# Mutating a minibinder against a thioredoxin-like protein

The target is a thioredoxin-like fold domain-containing protein from Bacillus methanolicus.

Target sequence: MLASEEGFYSLFVLEPVGGSGLSLDIPVNLNRIEGTDDLEGTRERYPELEIKSAPTFVLFDHEKVVLKTEKYEELIQFLQSDTGASYKDLLPESKEGLSVLAVLESSDDNAFKELSYEEKYPHVGPVTGYTDLETVRRGYPDLNIERIPTYIVFNYKGEVYRTHDSKDLVQFLKNRNSVK

Starting binder sequence: MKIFTNNGEGLIVEADVYDDEDGRRVADMTLYDKNENELDAIRIDVTGMSLRAILREVQRFVADYAAAQ

A model of the two together, with the target as the first chain:
Amino acid sequence: MLASEEGFYSLFVLEPVGGSGLSLDIPVNLNRIEGTDDLEGTRERYPELEIKSAPTFVLFDHEKVVLKTEKYEELIQFLQSDTGASYKDLLPESKEGLSVLAVLESSDDNAFKELSYEEKYPHVGPVTGYTDLETVRRGYPDLNIERIPTYIVFNYKGEVYRTHDSKDLVQFLKNRNSVK
Amino acid sequence: MKIFTNNGEGLIVEADVYDDEDGRRVADMTLYDKNENELDAIRIDVTGMSLRAILREVQRFVADYAAAQ
């Protein structure tokens, strides 16, 4: 049950017998959840973890178990305390570049089309857009996106600018051809 | 829901993500150049995938196309 890629987690849940399933408001960096109510099967699968009772949560990264807990609150605190992890894939790959997240009503957006002209914006790397506010709020909870439209600019360290106006976004990017 | 990306090198992907009648989630992805010419298209099953996992598939589609050129 290792995560498929670095920077992601997988979650295994041993549920109480007769449980209705676990509802999780979880960060986007958790890309797989499996559950069972079979304590003995779980103990056979993970004997080294010494799993004793339900509920038990086992969180994996791409290499190993990173958390074993019987407390839902501890799981949530761990996932929420991994700062920057929810939006890491949105950051530019280079130290001198910028990237943009756009949360929009539709993909027909003048700022997104303008930023496709790479010769005008040589330091603007990936531009990523989504048209569903609630999906983005669940996927990137630590960005605190509350409305459409929202434009966020990142450097390699994190967010450096935010606006709700496409003209402001374009002006900001024209004025900033390099990372500070 | 749509996911769209611009890789900063003139390749644009639009992914239309929706649930079908059988309860599967589908991503219909179309790759364009900056002149809006369609270069490639694929449909993949993304049932049970997180938003970030779907974004990684969108990015992989672009990367695989670029590597094949």

All structures and effects on binding described here are computed predictions, not laboratory measurements.

## The binder's helix and first strand

Q: The starting design is the template for the mutant E14R/L51R. Binder Glu14, on the second strand, only grazes target Ser107, while Leu51, on the binder's helix, nestles among target Tyr130, Thr135, Val136 and Tyr140. What do the arginines do?

A: Predicted binding is far weaker, and the template stays. The mutant cannot be placed reliably on the target, so its contacts are unknown. Putting a long, charged side chain into the largely nonpolar patch around binder position 51 is the likelier cause, although the two mutations are not tested separately.

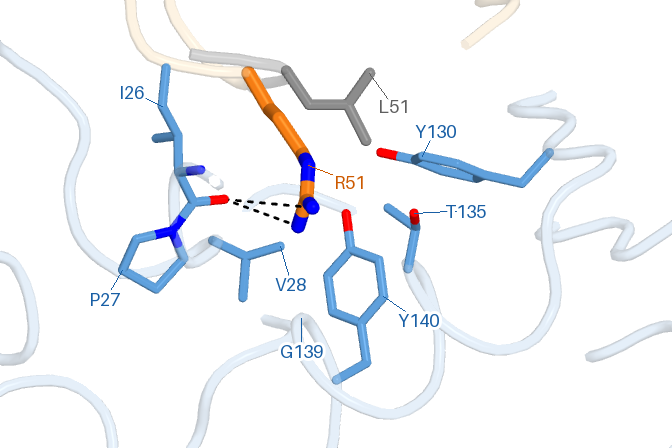
Binder mutation L51R near target Tyr130, Thr135 and Tyr140, with the old side chain in gray, the new one in orange and target residues in blue. Throughout, dashed lines are the polar contacts of just the one model drawn; only those that persist from model to model count as bonds in the text.

Q: Ile3, on the binder's first strand, lies against target Tyr130. How does I3T fare?

A: It is expected to reduce affinity sharply and is dropped. No dependable bound structure emerges. Threonine keeps the branched shape of isoleucine but is smaller and more polar, which suggests that the target's ring needs a substantial hydrophobic partner.

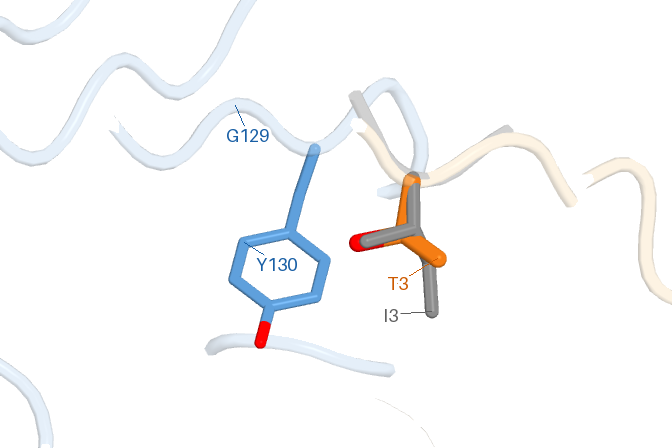
Binder mutation I3T beside target Gly129 and Tyr130.

Q: Binder Phe4 touches target Leu104, Ser107, Phe112, Gly129 and Thr131, and its backbone hydrogen-bonds to that of Gly129. What follows when F4Y adds a hydroxyl?

A: The predicted effect is negative, so the template is unchanged. The mutant's placement is too uncertain to reveal contacts. Plausibly, this partly hydrophobic site has no room for a longer side chain or no partner for a buried hydroxyl.

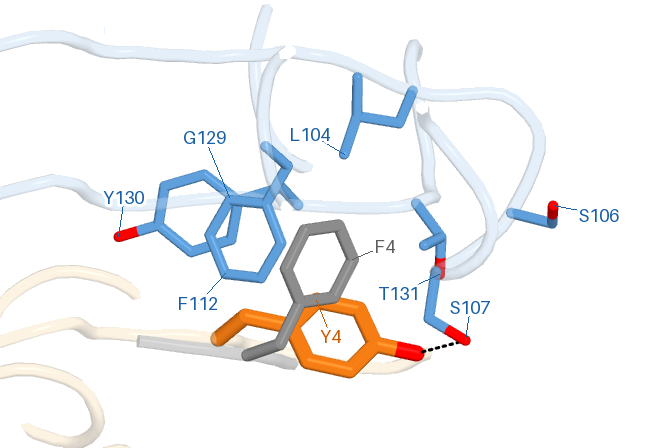
Binder mutation F4Y among target Leu104, Ser107, Phe112, Gly129 and Thr131.

Q: Next along the strand, binder Thr5 only brushes target Phe112, Val127 and Thr128. What does T5H do?

A: Predicted binding is stronger, and T5H joins the template. His5 hydrogen-bonds to target Thr128, probably because histidine carries its polar atoms farther from the backbone than threonine does. That gain appears to outweigh losses at binder Asn6, which gives up its hydrogen bond to the backbone of target Leu115 and its packing against target Val127.

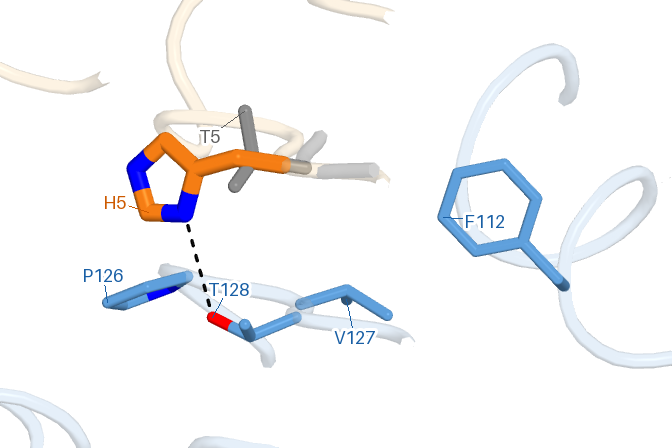
Binder mutation T5H with target Phe112, Pro126, Val127 and Thr128.

Q: Binder Met1 rests against target Asp132 and Thr135, and Gln59, on the binder's helix, just reaches target Asp89. What is the effect of M1I/Q59R?

A: The pair is expected to reduce affinity, and neither mutation is kept. Ile1 touches the same residues as methionine, while Arg59 leans on target Asp89 and hydrogen-bonds to its backbone. These contacts do not explain the decline, and either mutation could be responsible. An added hydrogen bond does not guarantee a better design.

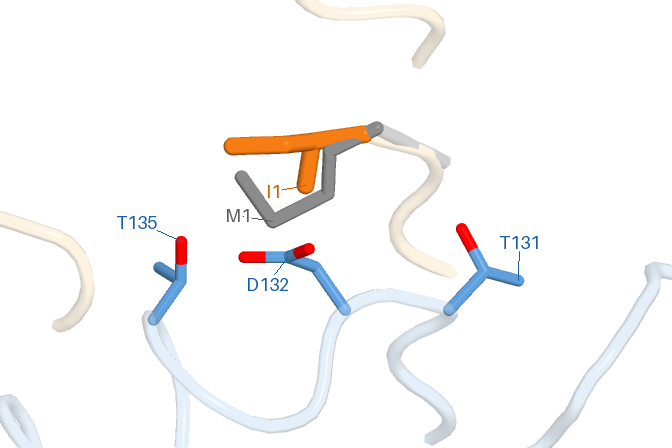
Binder mutation M1I near target Thr131, Asp132 and Thr135, with the old binder superimposed on the new pose.

Q: Binder Lys2 touches target Thr131 and hydrogen-bonds to it through its own backbone. Gly8, in a binder loop, skims target Gly125. How does K2T/G8N compare with the template?

A: Predicted binding is about the same, and the template stays. Thr2 preserves the interactions with target Thr131, as one might expect of bonds made by the backbone. Asn8 settles against target Gly125 and hydrogen-bonds to the backbones of target Pro122 and Val124, while binder His5 gains contact with target Pro126. The new bonds may merely replace those the loop would make with water, or the two mutations may offset each other.

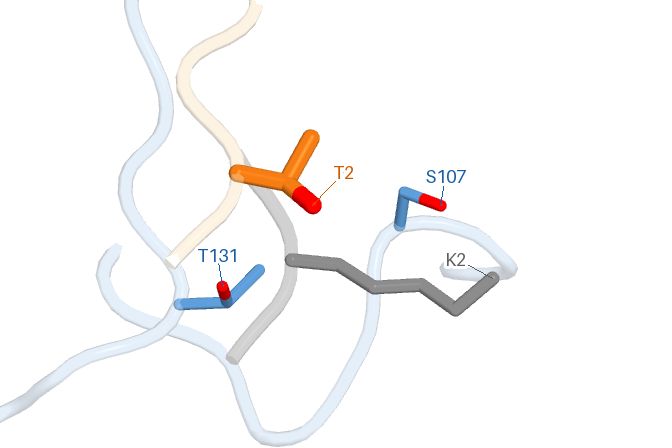
Binder mutation K2T beside target Ser107 and Thr131.

## Along the target's strand, Val127 to Tyr130

Q: Leu55, on the binder's helix, sits against target Thr128. What happens with L55M?

A: Predicted binding weakens, so leucine stays. Met55 still meets target Thr128. Elsewhere, binder Asn6 gains a hydrogen bond to the backbone of target Ser116, and binder Lys34 gains packing against target Glu119. Nothing in these contacts accounts for the loss, though flexible methionine may cost more to hold in place than compact leucine.

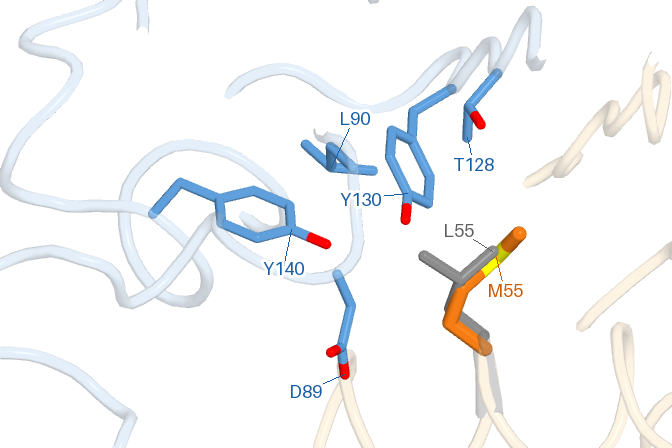
Binder mutation L55M near target Leu90, Thr128, Tyr130 and Tyr140.

Q: I3L moves a branch in binder Ile3, the side chain facing target Tyr130, without changing its size. What is the result?

A: The predicted effect is negative, and isoleucine is retained. Leu3 still touches target Tyr130, but binder Arg52 and Arg56 lose their packing against target Ser86 and Phe8, respectively. Taken with I3T, this suggests that position 3 needs both hydrophobic bulk and a branch next to the backbone, a shape that suits β-strands. Threonine and leucine each supply only one of these.

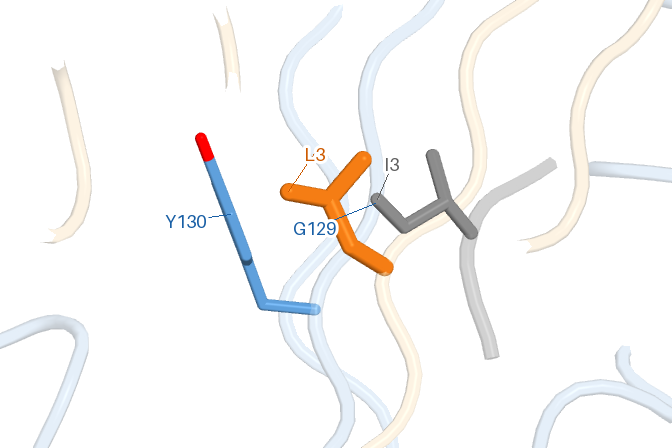
Binder mutation I3L beside target Gly129 and Tyr130.

Q: Binder Asn6 touches and hydrogen-bonds to target Ser116, and its backbone pairs with that of target Val127. Ala66, on the binder's helix, has no lasting contact with the target. What does N6D/A66K do?

A: It is expected to enhance affinity, and both mutations enter the template. Asp6 makes the same contacts as asparagine, and Lys66 finds no consistent partner, so the contacts leave the gain unexplained. A carboxylate may accept the serine's hydrogen bond more strongly, or the altered charges may act at a distance. Neither mutation can take the credit alone.

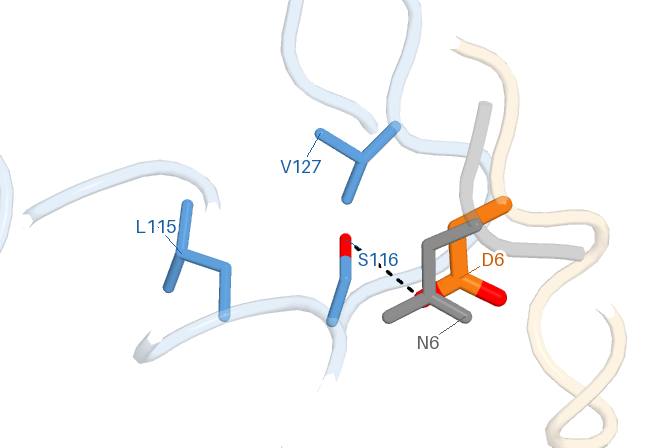
Binder mutation N6D with target Leu115, Ser116 and Val127.

## The margins of the interface

Q: Arg25, on the binder's third strand, makes no persistent contact with the target. How does R25L fare?

A: The predicted effect is neutral, and the mutation is not carried forward. Leu25 likewise has no regular partner, which probably explains why its chemistry matters little. Elsewhere, binder Arg56 gains a salt bridge to target Asp89, and binder Arg52 loses contact with target Asn29.

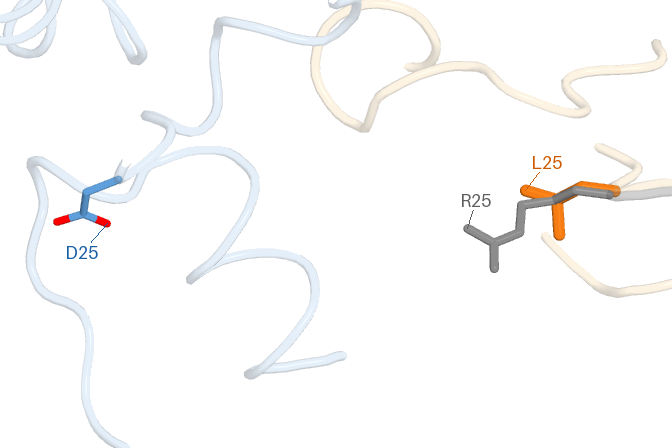
Binder mutation R25L with target Asp25.

Q: Binder Gln59 has only a glancing contact with target Asp89. What is the effect of Q59M?

A: Predicted binding is stronger, making this mutant the template. Met59 itself has no stable target contact. Binder Arg56 gains the salt bridge to target Asp89, while binder Phe4, Arg52 and Leu55 lose their packing against target Thr131, Asn29 and Thr128, respectively.

The same bridge appears with R25L to no benefit, so it is not a sufficient explanation. Methionine may instead help the binder's own helix to pack. That would be compatible with M1I/Q59R, where reaching the target from this position brings no overall gain.

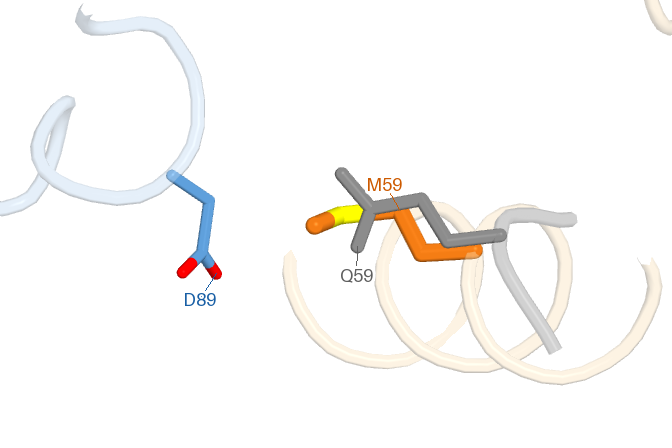
Binder mutation Q59M near target Asp89.

Q: Tyr32, on the binder's third strand, lightly brushes target Tyr117. What happens when Y32A removes its ring?

A: Predicted affinity hardly moves, and the template keeps tyrosine. Ala32 makes no sustained contact with the target, suggesting that the marginal meeting of the two tyrosines contributes little.

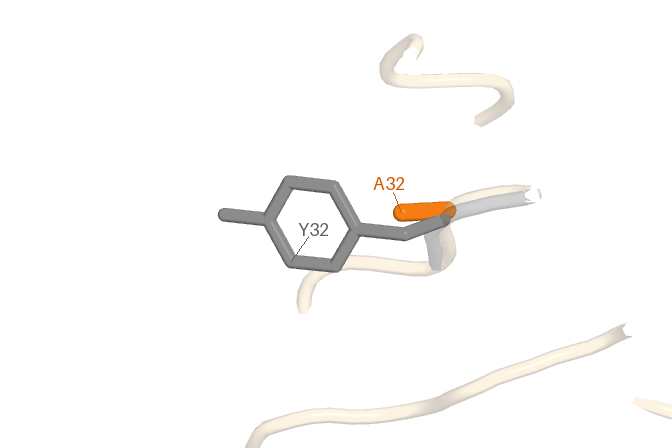
Binder mutation Y32A, with the old binder superimposed on the new pose and no target residue near enough to draw.

## The patches around target Phe112 and Tyr130

Q: In the template, binder Phe4 lies against target Ser107, Phe112 and Gly129, with a backbone hydrogen bond to Gly129. What does F4L do?

A: The predicted effect is positive, and F4L is carried forward. Leu4 keeps all these contacts, and Ile12, on the binder's second strand, regains the contact with target Phe112 that it has in the starting design. A smaller hydrophobic side chain may let the two strands settle more closely on the target. Limited space would also explain the predicted order here: leucine ahead of phenylalanine, and phenylalanine ahead of tyrosine.

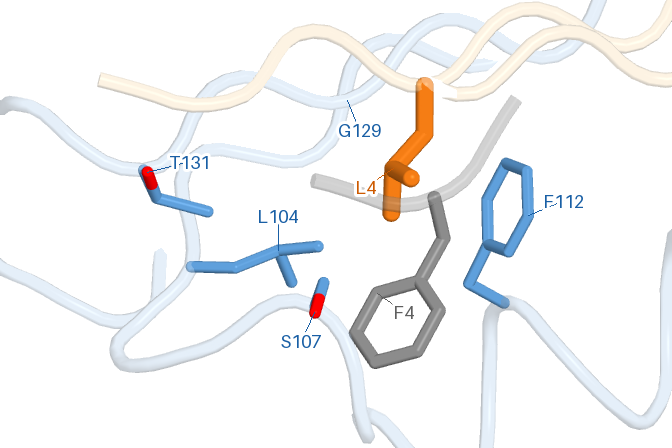
Binder mutation F4L among target Leu104, Ser107, Phe112, Gly129 and Thr131.

Q: Binder Asp6 touches and hydrogen-bonds to target Ser116 and pairs with the backbone of target Val127. How does D6Y compare?

A: Predicted binding is essentially unchanged, so aspartate stays. Tyr6 keeps the backbone pairing and spreads over target Phe112, Leu115, Ser116 and Val127, but lacks the hydrogen bond to Ser116. Binder Lys2 and Arg52 also lose packing against target Thr131 and Phe8, respectively. The broader contact seems to balance these losses, implying that a negative charge is not essential at position 6.

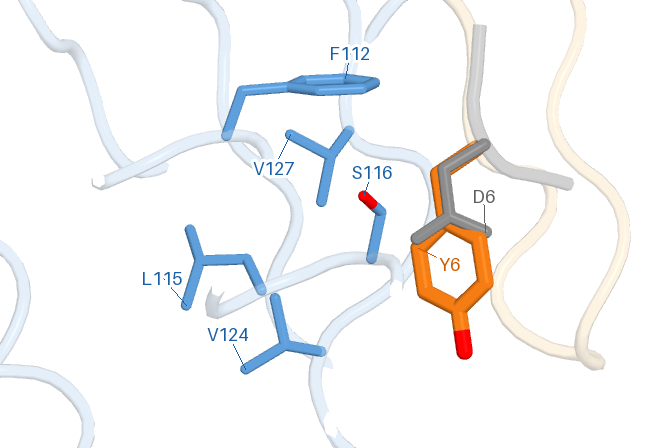
Binder mutation D6Y with target Phe112, Leu115, Ser116 and Val127.

Q: Binder Tyr32 grazes target Tyr117, and binder Leu51 sits among target Tyr130, Thr135, Val136, Gly139 and Tyr140. What follows from Y32W/L51Y?

A: A large loss of affinity is predicted, and the template stays. Trp32 still only grazes target Tyr117, whereas Tyr51 retains just Thr135 from leucine's partners. Binder Met1 loses target Thr135, and binder Arg52 trades contact with target Phe8 for Gly139.

Tyrosine is probably too bulky and polar for the site that leucine fills, which agrees with the result for E14R/L51R. Both mutants carry a second mutation, however, so blaming position 51 remains an inference.

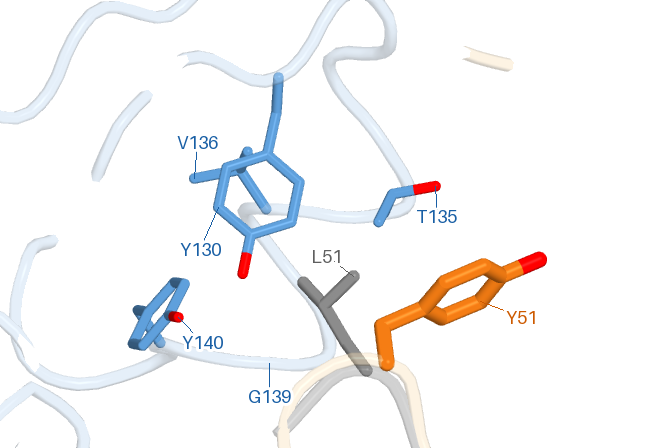
Binder mutation L51Y with target Tyr130, Thr135, Val136, Gly139 and Tyr140.

## The whole interface

The best design carries F4L/T5H/N6D/Q59M/A66K. Its predicted binding is far stronger than that of the starting design, and its interface is modelled with confidence.

Final binder sequence: MKILHDNGEGLIVEADVYDDEDGRRVADMTLYDKNENELDAIRIDVTGMSLRAILREVMRFVADYKAAQ

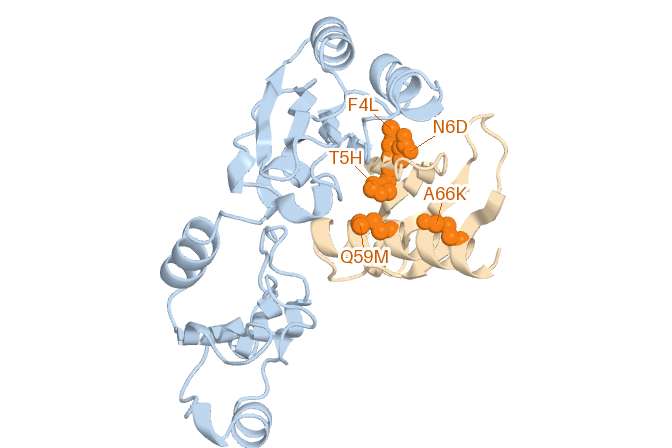
The final complex, with the target in pale blue, the binder in pale orange and side chains that differ from the start as orange spheres.

The predictions favor a binder whose first strand pairs, through the backbone at positions 2, 4 and 6, with target Thr131, Gly129 and Val127. Along that strand they prefer isoleucine at 3 against target Tyr130, leucine at 4 beside target Phe112, and histidine at 5 to hydrogen-bond with target Thr128. Position 6 accepts either aspartate bonded to target Ser116 or tyrosine with broader packing.

On the binder's helix, they favor leucine at 51, in the patch between target Tyr130 and Tyr140, and leucine over methionine at 55. Binder Arg52 and Arg56 lie against target Phe8, and Arg56 forms salt bridges with target Glu5 and Asp89, though neither arginine is tested by mutation. Methionine is favored at 59 despite having no lasting target contact, while lysine at 66 is supported only together with N6D.

The predictions argue against threonine or leucine at binder position 3, tyrosine at 4 and, most likely, charged or bulky aromatic side chains at 51. At these sites they favor aliphatic side chains of closely matched size and shape.